The target is a YCII-related domain-containing protein from Actinomycetes.

Target sequence: MKTYLISLFSPDGPVPPEAELARIMADLEVVNADIRAAGGWVFAGGLAEQASATVVRAGADPLMTDGPFVESREHLGGLSIVQSDDYDVVLDWATRIAKATGLPIEVRPFQDQGRPGQAPTTQ

Starting minibinder sequence: SDSLFEALRRVFRKRAAKKRERLRERGEPRDEAEVERGLEAAIAELKRRLDARDPKNYSPYDAFIFFMFLFDDFAYEYLS

Folding the sequences together gives this model.
């Protein structure tokens, strides 16, 4: 069982029309339900906009600066953390999210560290 | 900003209503008062997030991404 980060990137542009929003949500509901039914759901959340970020650099003055680490036309807008025994299944989920939203999606595995207590302790 | 909020609110309520009806048809109704309270809390959070930002610094697409996750959390909590 491996853990993956699925990142959704926000373009600089207008929101989709209302009718398209409804379709996007319906398609995402199907994907998210499938992830949950497979037991692959760990966490998901939308981020505040990048102007809300604070960058911290130890040893520098100032220690803290406002804004995203890197300003970009496409910036991290949200993420899902999922688990699967099969990377191709994760790529299928990500592909369906990309098709539903029209957003760029990045899939990135977490390091396989054999972490003690990986099994849930309070299921 | 106001028209964005109203569009997102309409979609939020429409999707919630469809899920409530499906649950009722399956014989799995949820507590209507509890769902409505959760719905109003989620819509209030959406409005608060939109109101807290300078429109010049807040992408409409950022609001939409937040909206997508907000609805998923609401639906999973109250309508799954």
């Amino acid at each position: 069982m491996k853990t993956y980060l699925i990142s959704l990137f926000s373009p600089d542009g207008p929101v989709p029309p209302e009718a398209e929003l409804a379709r996007i949500m319906a398609d995402l509901e199907v994907v998210n339900a499938d992830i949950r039914a497979a037991g692959g759901w760990v966490f998901a959340g939308g981020l505040a906009e990048q102007a809300s970020a604070t960058v911290v650099r130890a040893g520098a003055d100032p220690l803290m600066t406002d804004g995203p680490f890197v300003e970009s036309r496409e910036h991290l807008g949200g993420l899902s953390i999922v688990q699967s025994d099969d990377y191709d299944v994760v790529l299928d989920w990500a592909t369906r999210i990309a098709k539903a939203t029209g957003l760029p999606i990045e899939v990135r595995p977490f390091q396989d560290q054999g972490r003690p207590g990986q099994a849930p302790t309070t299921q | 900003s106001d028209s964005l909020f109203e569009a997102l609110r309409r979609v939020f309520r429409k999707r919630a209503a469809k899920k409530r009806e499906r649950l009722r048809e399956r014989g799995e109704p949820r507590d209507e008062a509890e769902v409505e309270r959760g719905l109003e809390a989620a819509i209030a959070e959406l409005k608060r997030r939109l109101d807290a930002r300078d429109p010049k610094n807040y992408s409409p697409y950022d609001a939409f991404i937040f909206f997508m996750f907000l609805f998923d959390d609401f639906a999973y909590e109250y309508l799954s």

All structures and outcomes here are computed predictions, untested by experiment.

Problem: What does Phe69Met, in the binder's third helix, do to the starting design?

Solution: It is predicted to be deleterious. Phe69 lies against target strand residues Leu8, Ala44, Gly45, Gly46, Gly78 and Leu79, and with methionine the binder cannot be placed reliably. Glycines leave the backbone exposed, and a flat ring probably covers it better than a flexible chain. The start remains the running best.

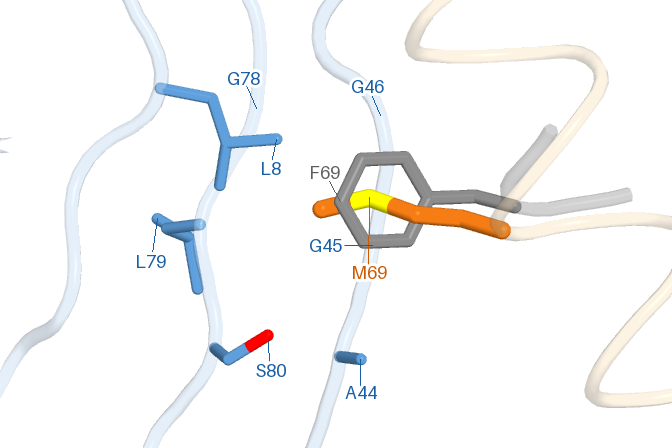
Binder mutation Phe69Met, with the old side chain gray, the new one orange, and target residues including Ala44, Gly45 and Gly78 blue. The close-ups each come from a single predicted structure, whose polar contacts are dashed; some don't hold up in repeat predictions, and the text doesn't count them.

Problem: How does Asp62Gln, earlier in the same helix, fare?

Solution: This step is predicted to be deleterious and is dropped. Asp62 hydrogen-bonds to target Ser10 and His75, whereas the glutamine variant has no dependable binding geometry. Glutamine can also form hydrogen bonds, so its extra length or missing charge may be the trouble.

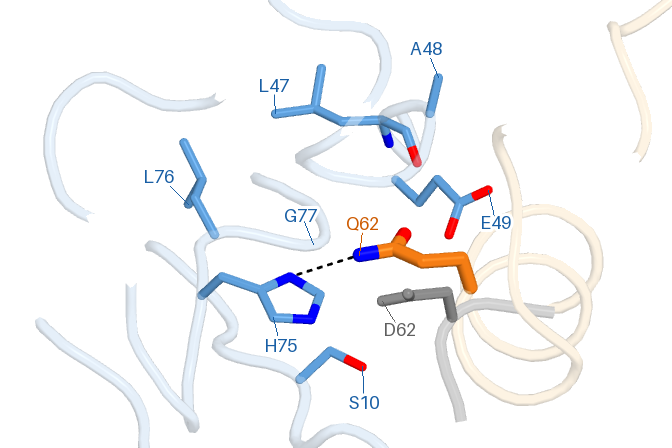
Asp62Gln near target Ser10 and His75.

Problem: What follows from Asp72Arg/Tyr76Thr, toward the end of the binder's third helix?

Solution: The pair is predicted to be strongly deleterious. Originally, Asp72 hydrogen-bonds to target Asn32 and forms a salt bridge with target Arg36, on which Tyr76 also rests. The mutant's placement is uncertain. Repulsion between arginines is plausible, but cannot be separated from the loss of the tyrosine ring. Neither mutation is kept.

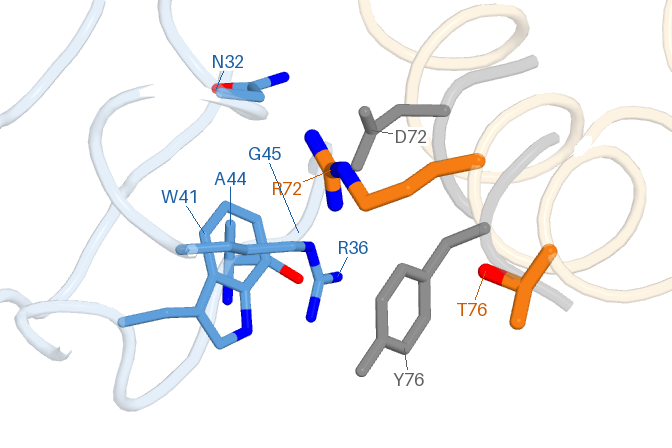
Asp72Arg/Tyr76Thr with target Asn32, Arg36 and Trp41.

Problem: And Phe67Asn/Phe69Trp, in the middle of that helix?

Solution: Together they are predicted to be deleterious, so both phenylalanines stay. Phe67 touches target Met25 and Phe69 covers the glycine-rich strands, while the mutant yields no trustworthy arrangement. Asparagine may be too polar, or tryptophan too bulky; this step cannot tell which matters.

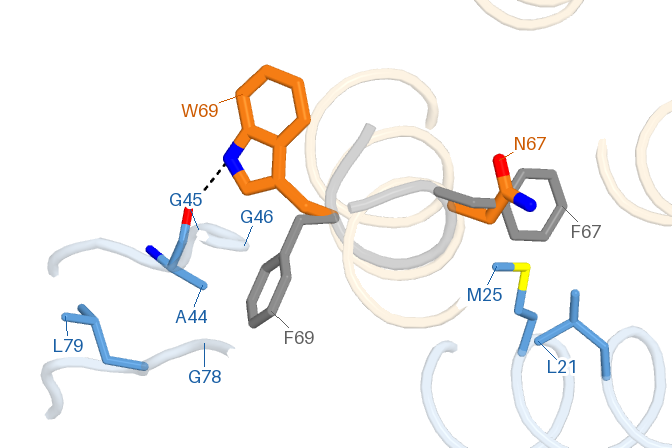
Phe67Asn/Phe69Trp beside target Met25, Gly45 and Gly46.

Problem: What comes of Val11Ile, in the binder's first helix?

Solution: It is predicted to be strongly beneficial. Valine contacts Glu18 and Leu21 on a target helix; isoleucine keeps both and also reaches Ala22 and Met25. Elsewhere, binder Ala7, Phe64 and Phe71 gain contacts with that helix, while binder Leu4 leaves target Val15 and binder Arg15 leaves target Met25. The extra carbon seems to fill a hydrophobic gap. This variant becomes the running best.

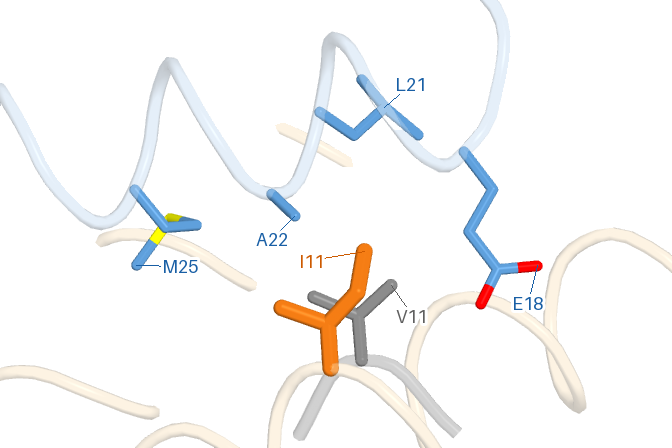
Val11Ile against target Glu18, Leu21, Ala22 and Met25.

Problem: With Ile11 in the binder, what does Asp62Ser do?

Solution: The mutation is predicted to be deleterious and is set aside. Serine retains a backbone hydrogen bond to target Ser10 but loses aspartate's side-chain bonds to Ser10 and His75. Since both a shorter and a longer neutral residue do worse, the site probably favors aspartate's combination of reach and charge.

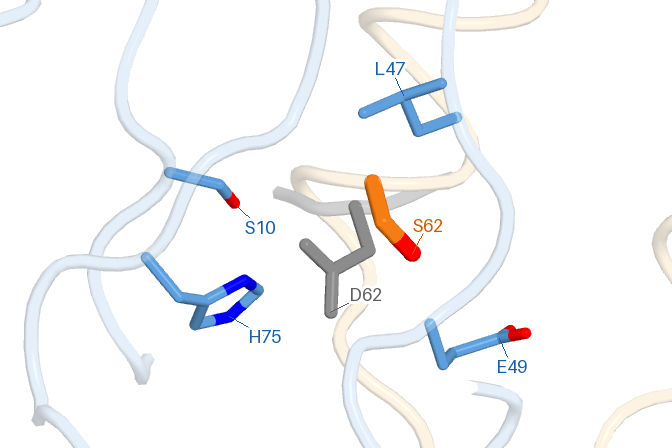
Asp62Ser with target Ser10 and His75.

Problem: How does the running best respond to Phe12Tyr, in its first helix?

Solution: The added hydroxyl is predicted to be strongly deleterious. Phe12 has no consistent contact with the target, yet the tyrosine variant cannot be positioned with confidence. The contacts do not explain this, though the binder's own packing might be disturbed. Phe12 stays.

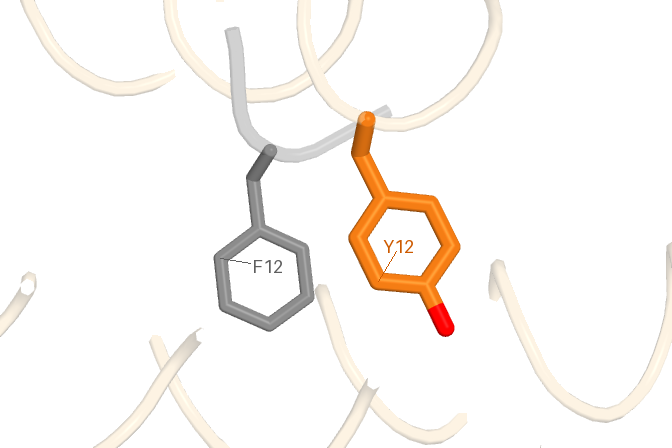
Phe12Tyr, with no target residue near enough to draw.

Problem: What about Arg15Leu, one turn further along?

Solution: Here the change is predicted to be neutral. Arginine touches target Ala26 and forms a salt bridge with Glu29; leucine gives up the bridge and lies against Met25 and Ala26. Binder Asp73 also gains a salt bridge with target Arg36. Gains and losses may cancel, and the running best keeps Arg15.

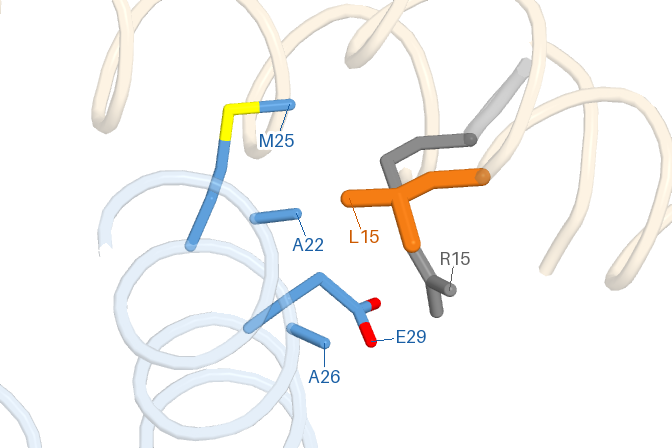
Arg15Leu beside target Met25, Ala26 and Glu29.

Problem: What is the effect of Phe64Lys/Asp72Glu, both in the binder's third helix?

Solution: This combination is predicted to be strongly deleterious and is discarded. Phe64 sits among target Leu21, Ile24 and Met25, while Asp72 engages target Asn32, Arg36 and Trp41. No reliable complex emerges for the mutant. Burying lysine's charge could be costly, and glutamate could overshoot its partners, but neither is tested alone.

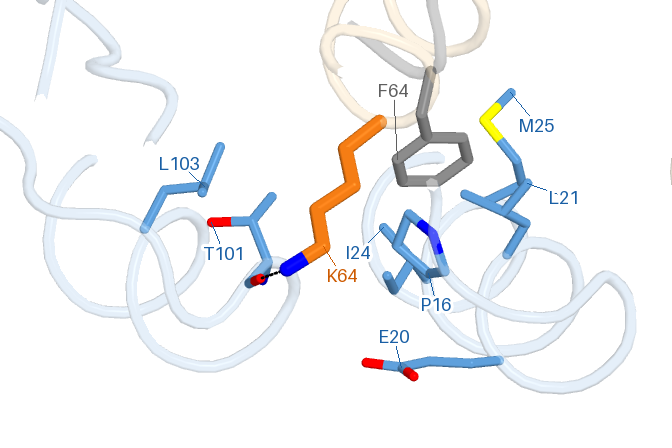
Phe64Lys among target Leu21, Ile24 and Met25.

Problem: Where does Phe69Ile/Asp72His, in the same helix, leave the design?

Solution: It is predicted to be strongly deleterious, leaving the running best unchanged. The binding mode becomes uncertain. A branched side chain replaces the ring over the target's strands, and a mostly neutral one replaces the acid facing target Arg36. Either could be responsible.

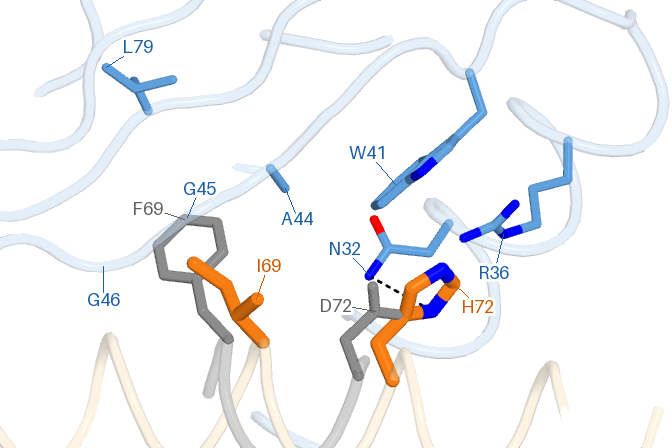
Phe69Ile/Asp72His with target Asn32, Arg36, Ala44 and Gly45.

Problem: How does Arg10Lys, in the binder's first helix, compare?

Solution: Although it preserves the charge, it is predicted to be strongly deleterious. Arg10 forms a salt bridge with target Glu18, which lysine only grazes. Binder Ala7 also loses Glu18, and binder Ile11 loses target Ala22 and Met25. Arginine's longer reach and forked tip may hold the helices in register, and it is retained.

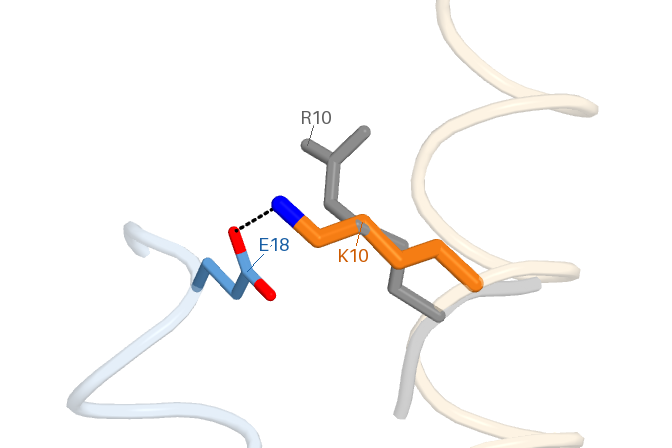
Arg10Lys opposite target Glu18.

Problem: What happens with Tyr61Trp, near the start of the binder's third helix?

Solution: This step is predicted to be beneficial. Tyrosine rests against target loop residues Pro11, Pro14, Val15, Pro16 and Leu103. Tryptophan occupies the same site but hydrogen-bonds to the backbone of Pro14. Its broad ring likely suits the prolines while offering a well-placed NH donor. Trp61 joins the running best.

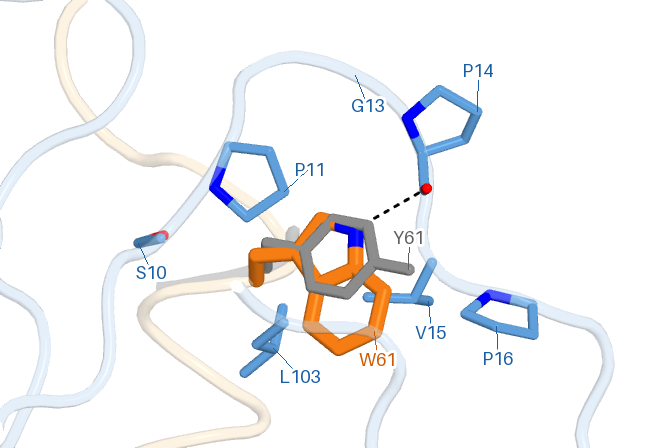
Tyr61Trp amid target Pro11, Pro14, Val15 and Pro16.

Problem: What do we get from Tyr58Phe/Phe66Asp, in a binder loop and the third helix respectively?

Solution: The pair is predicted to be beneficial, and both are carried forward. Tyr58 touches target Glu49, whereas Phe58 has no lasting partner. Phe66 has none either, and Asp66 merely brushes target Gly46. Elsewhere, binder Arg53 gains a hydrogen bond to the backbone of target Leu47, while some contacts with the target's strands disappear. A small repositioning may help, but the contacts give no clear explanation, and neither mutation can take the credit alone.

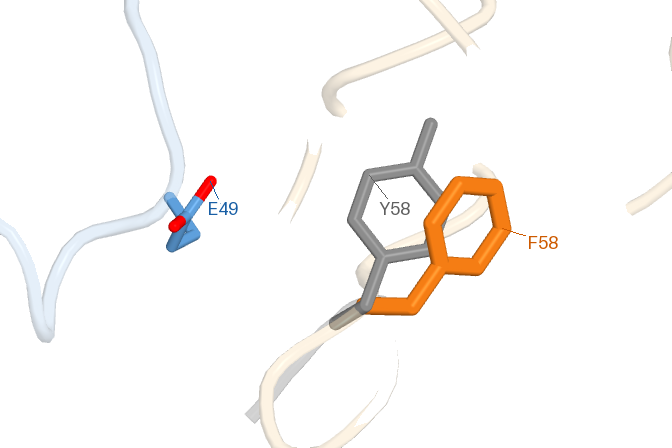
Tyr58Phe near target Glu49.

Problem: How does Phe64Met, in the binder's third helix, turn out?

Solution: Methionine is predicted to be deleterious here and is not adopted. It keeps target Leu21 and reaches Val15, but loses Ile24 and Met25; binder Phe67 also comes away from Met25. Hydrophobicity alone seems insufficient, with the ring's breadth probably needed to span this patch.

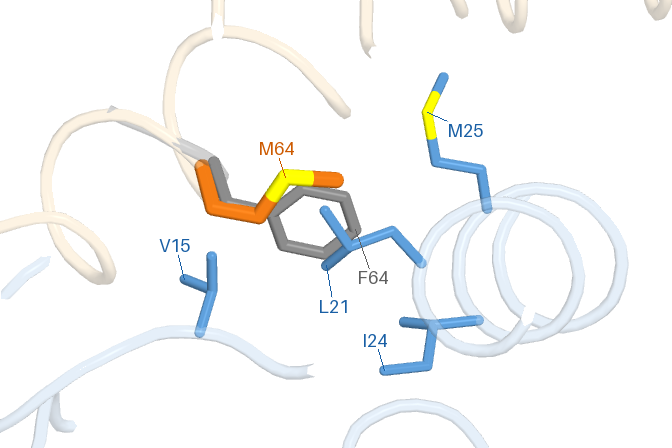
Phe64Met with target Val15, Leu21, Ile24 and Met25.

Problem: Back in the binder's first helix, what does Ile11Tyr do?

Solution: It is predicted to be strongly deleterious. Tyrosine keeps target Ala22 and Met25 and adds hydrogen bonds to Glu29 and the Ala26 backbone, but abandons Glu18 and Leu21. The new bonds apparently cannot make up for that packing. Valine seems too small for this site and tyrosine too large, so isoleucine stays.

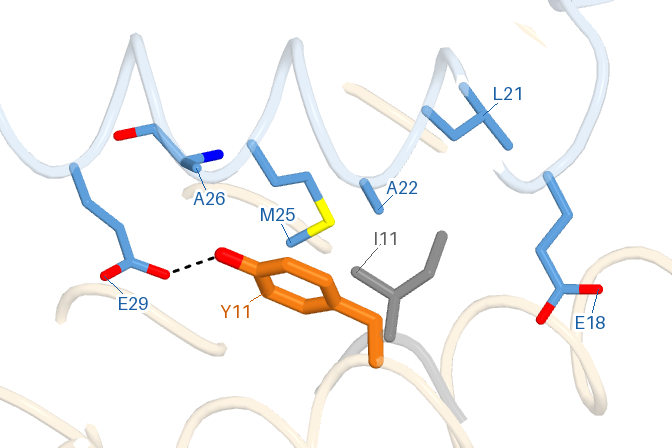
Ile11Tyr along target Glu18, Leu21, Ala22, Met25, Ala26 and Glu29.

Problem: What results from Tyr76Asp, near the binder's C-terminus?

Solution: The mutation is predicted to be neutral. Both side chains lie against target Arg36, and aspartate adds a salt bridge. With binder Asp72 and Asp73 already paired to that arginine, another acid may offer little. The running best keeps Tyr76.

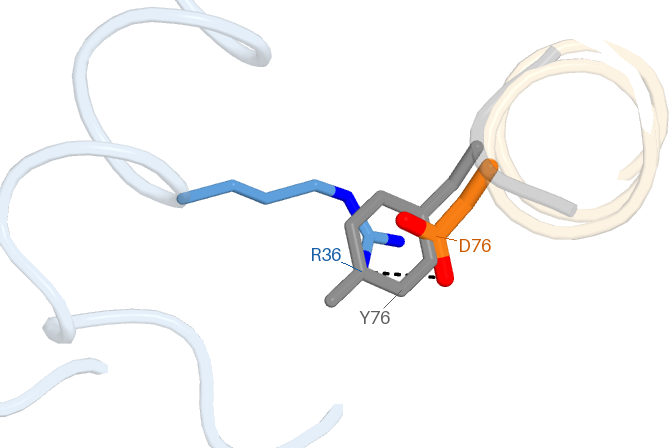
Tyr76Asp beside target Arg36.

The overall best design carries Val11Ile/Tyr58Phe/Tyr61Trp/Phe66Asp. It is predicted to be far better than the start, and its interface is modelled with confidence.

Its sequence: SDSLFEALRRIFRKRAAKKRERLRERGEPRDEAEVERGLEAAIAELKRRLDARDPKNFSPWDAFIDFMFLFDDFAYEYLS

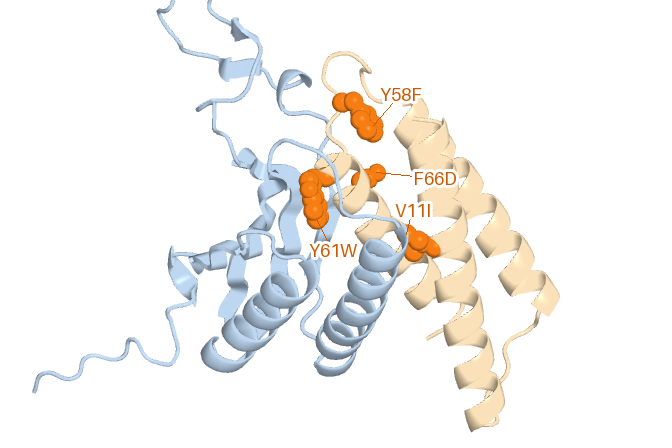
The whole final complex, with the target pale blue, the binder pale orange and side chains that differ from the start as orange spheres.

What, then, does this target want? Along the target helix from Glu18 to Glu29, the predictions favor a binder with arginine at position 10 to pair with Glu18, isoleucine at 11, and phenylalanine at 64 over the hydrophobic patch. For the target's proline-rich loop they favor tryptophan at binder position 61, and for its glycine-rich strands phenylalanine at 69. Binder Asp62 suits target Ser10 and His75. Binder Asp72 appears to suit target Arg36, though it is only ever changed alongside another residue. Binder Phe58 and Asp66 are favored as a pair, while position 15 tolerates leucine and 76 aspartate.

In the binder, the predictions argue against lysine at 10, tyrosine at 11 or 12, serine or glutamine at 62, and methionine in place of the rings at 64 and 69. Matching charge or hydrophobicity is often not enough: they favor side chains whose length and shape also fit.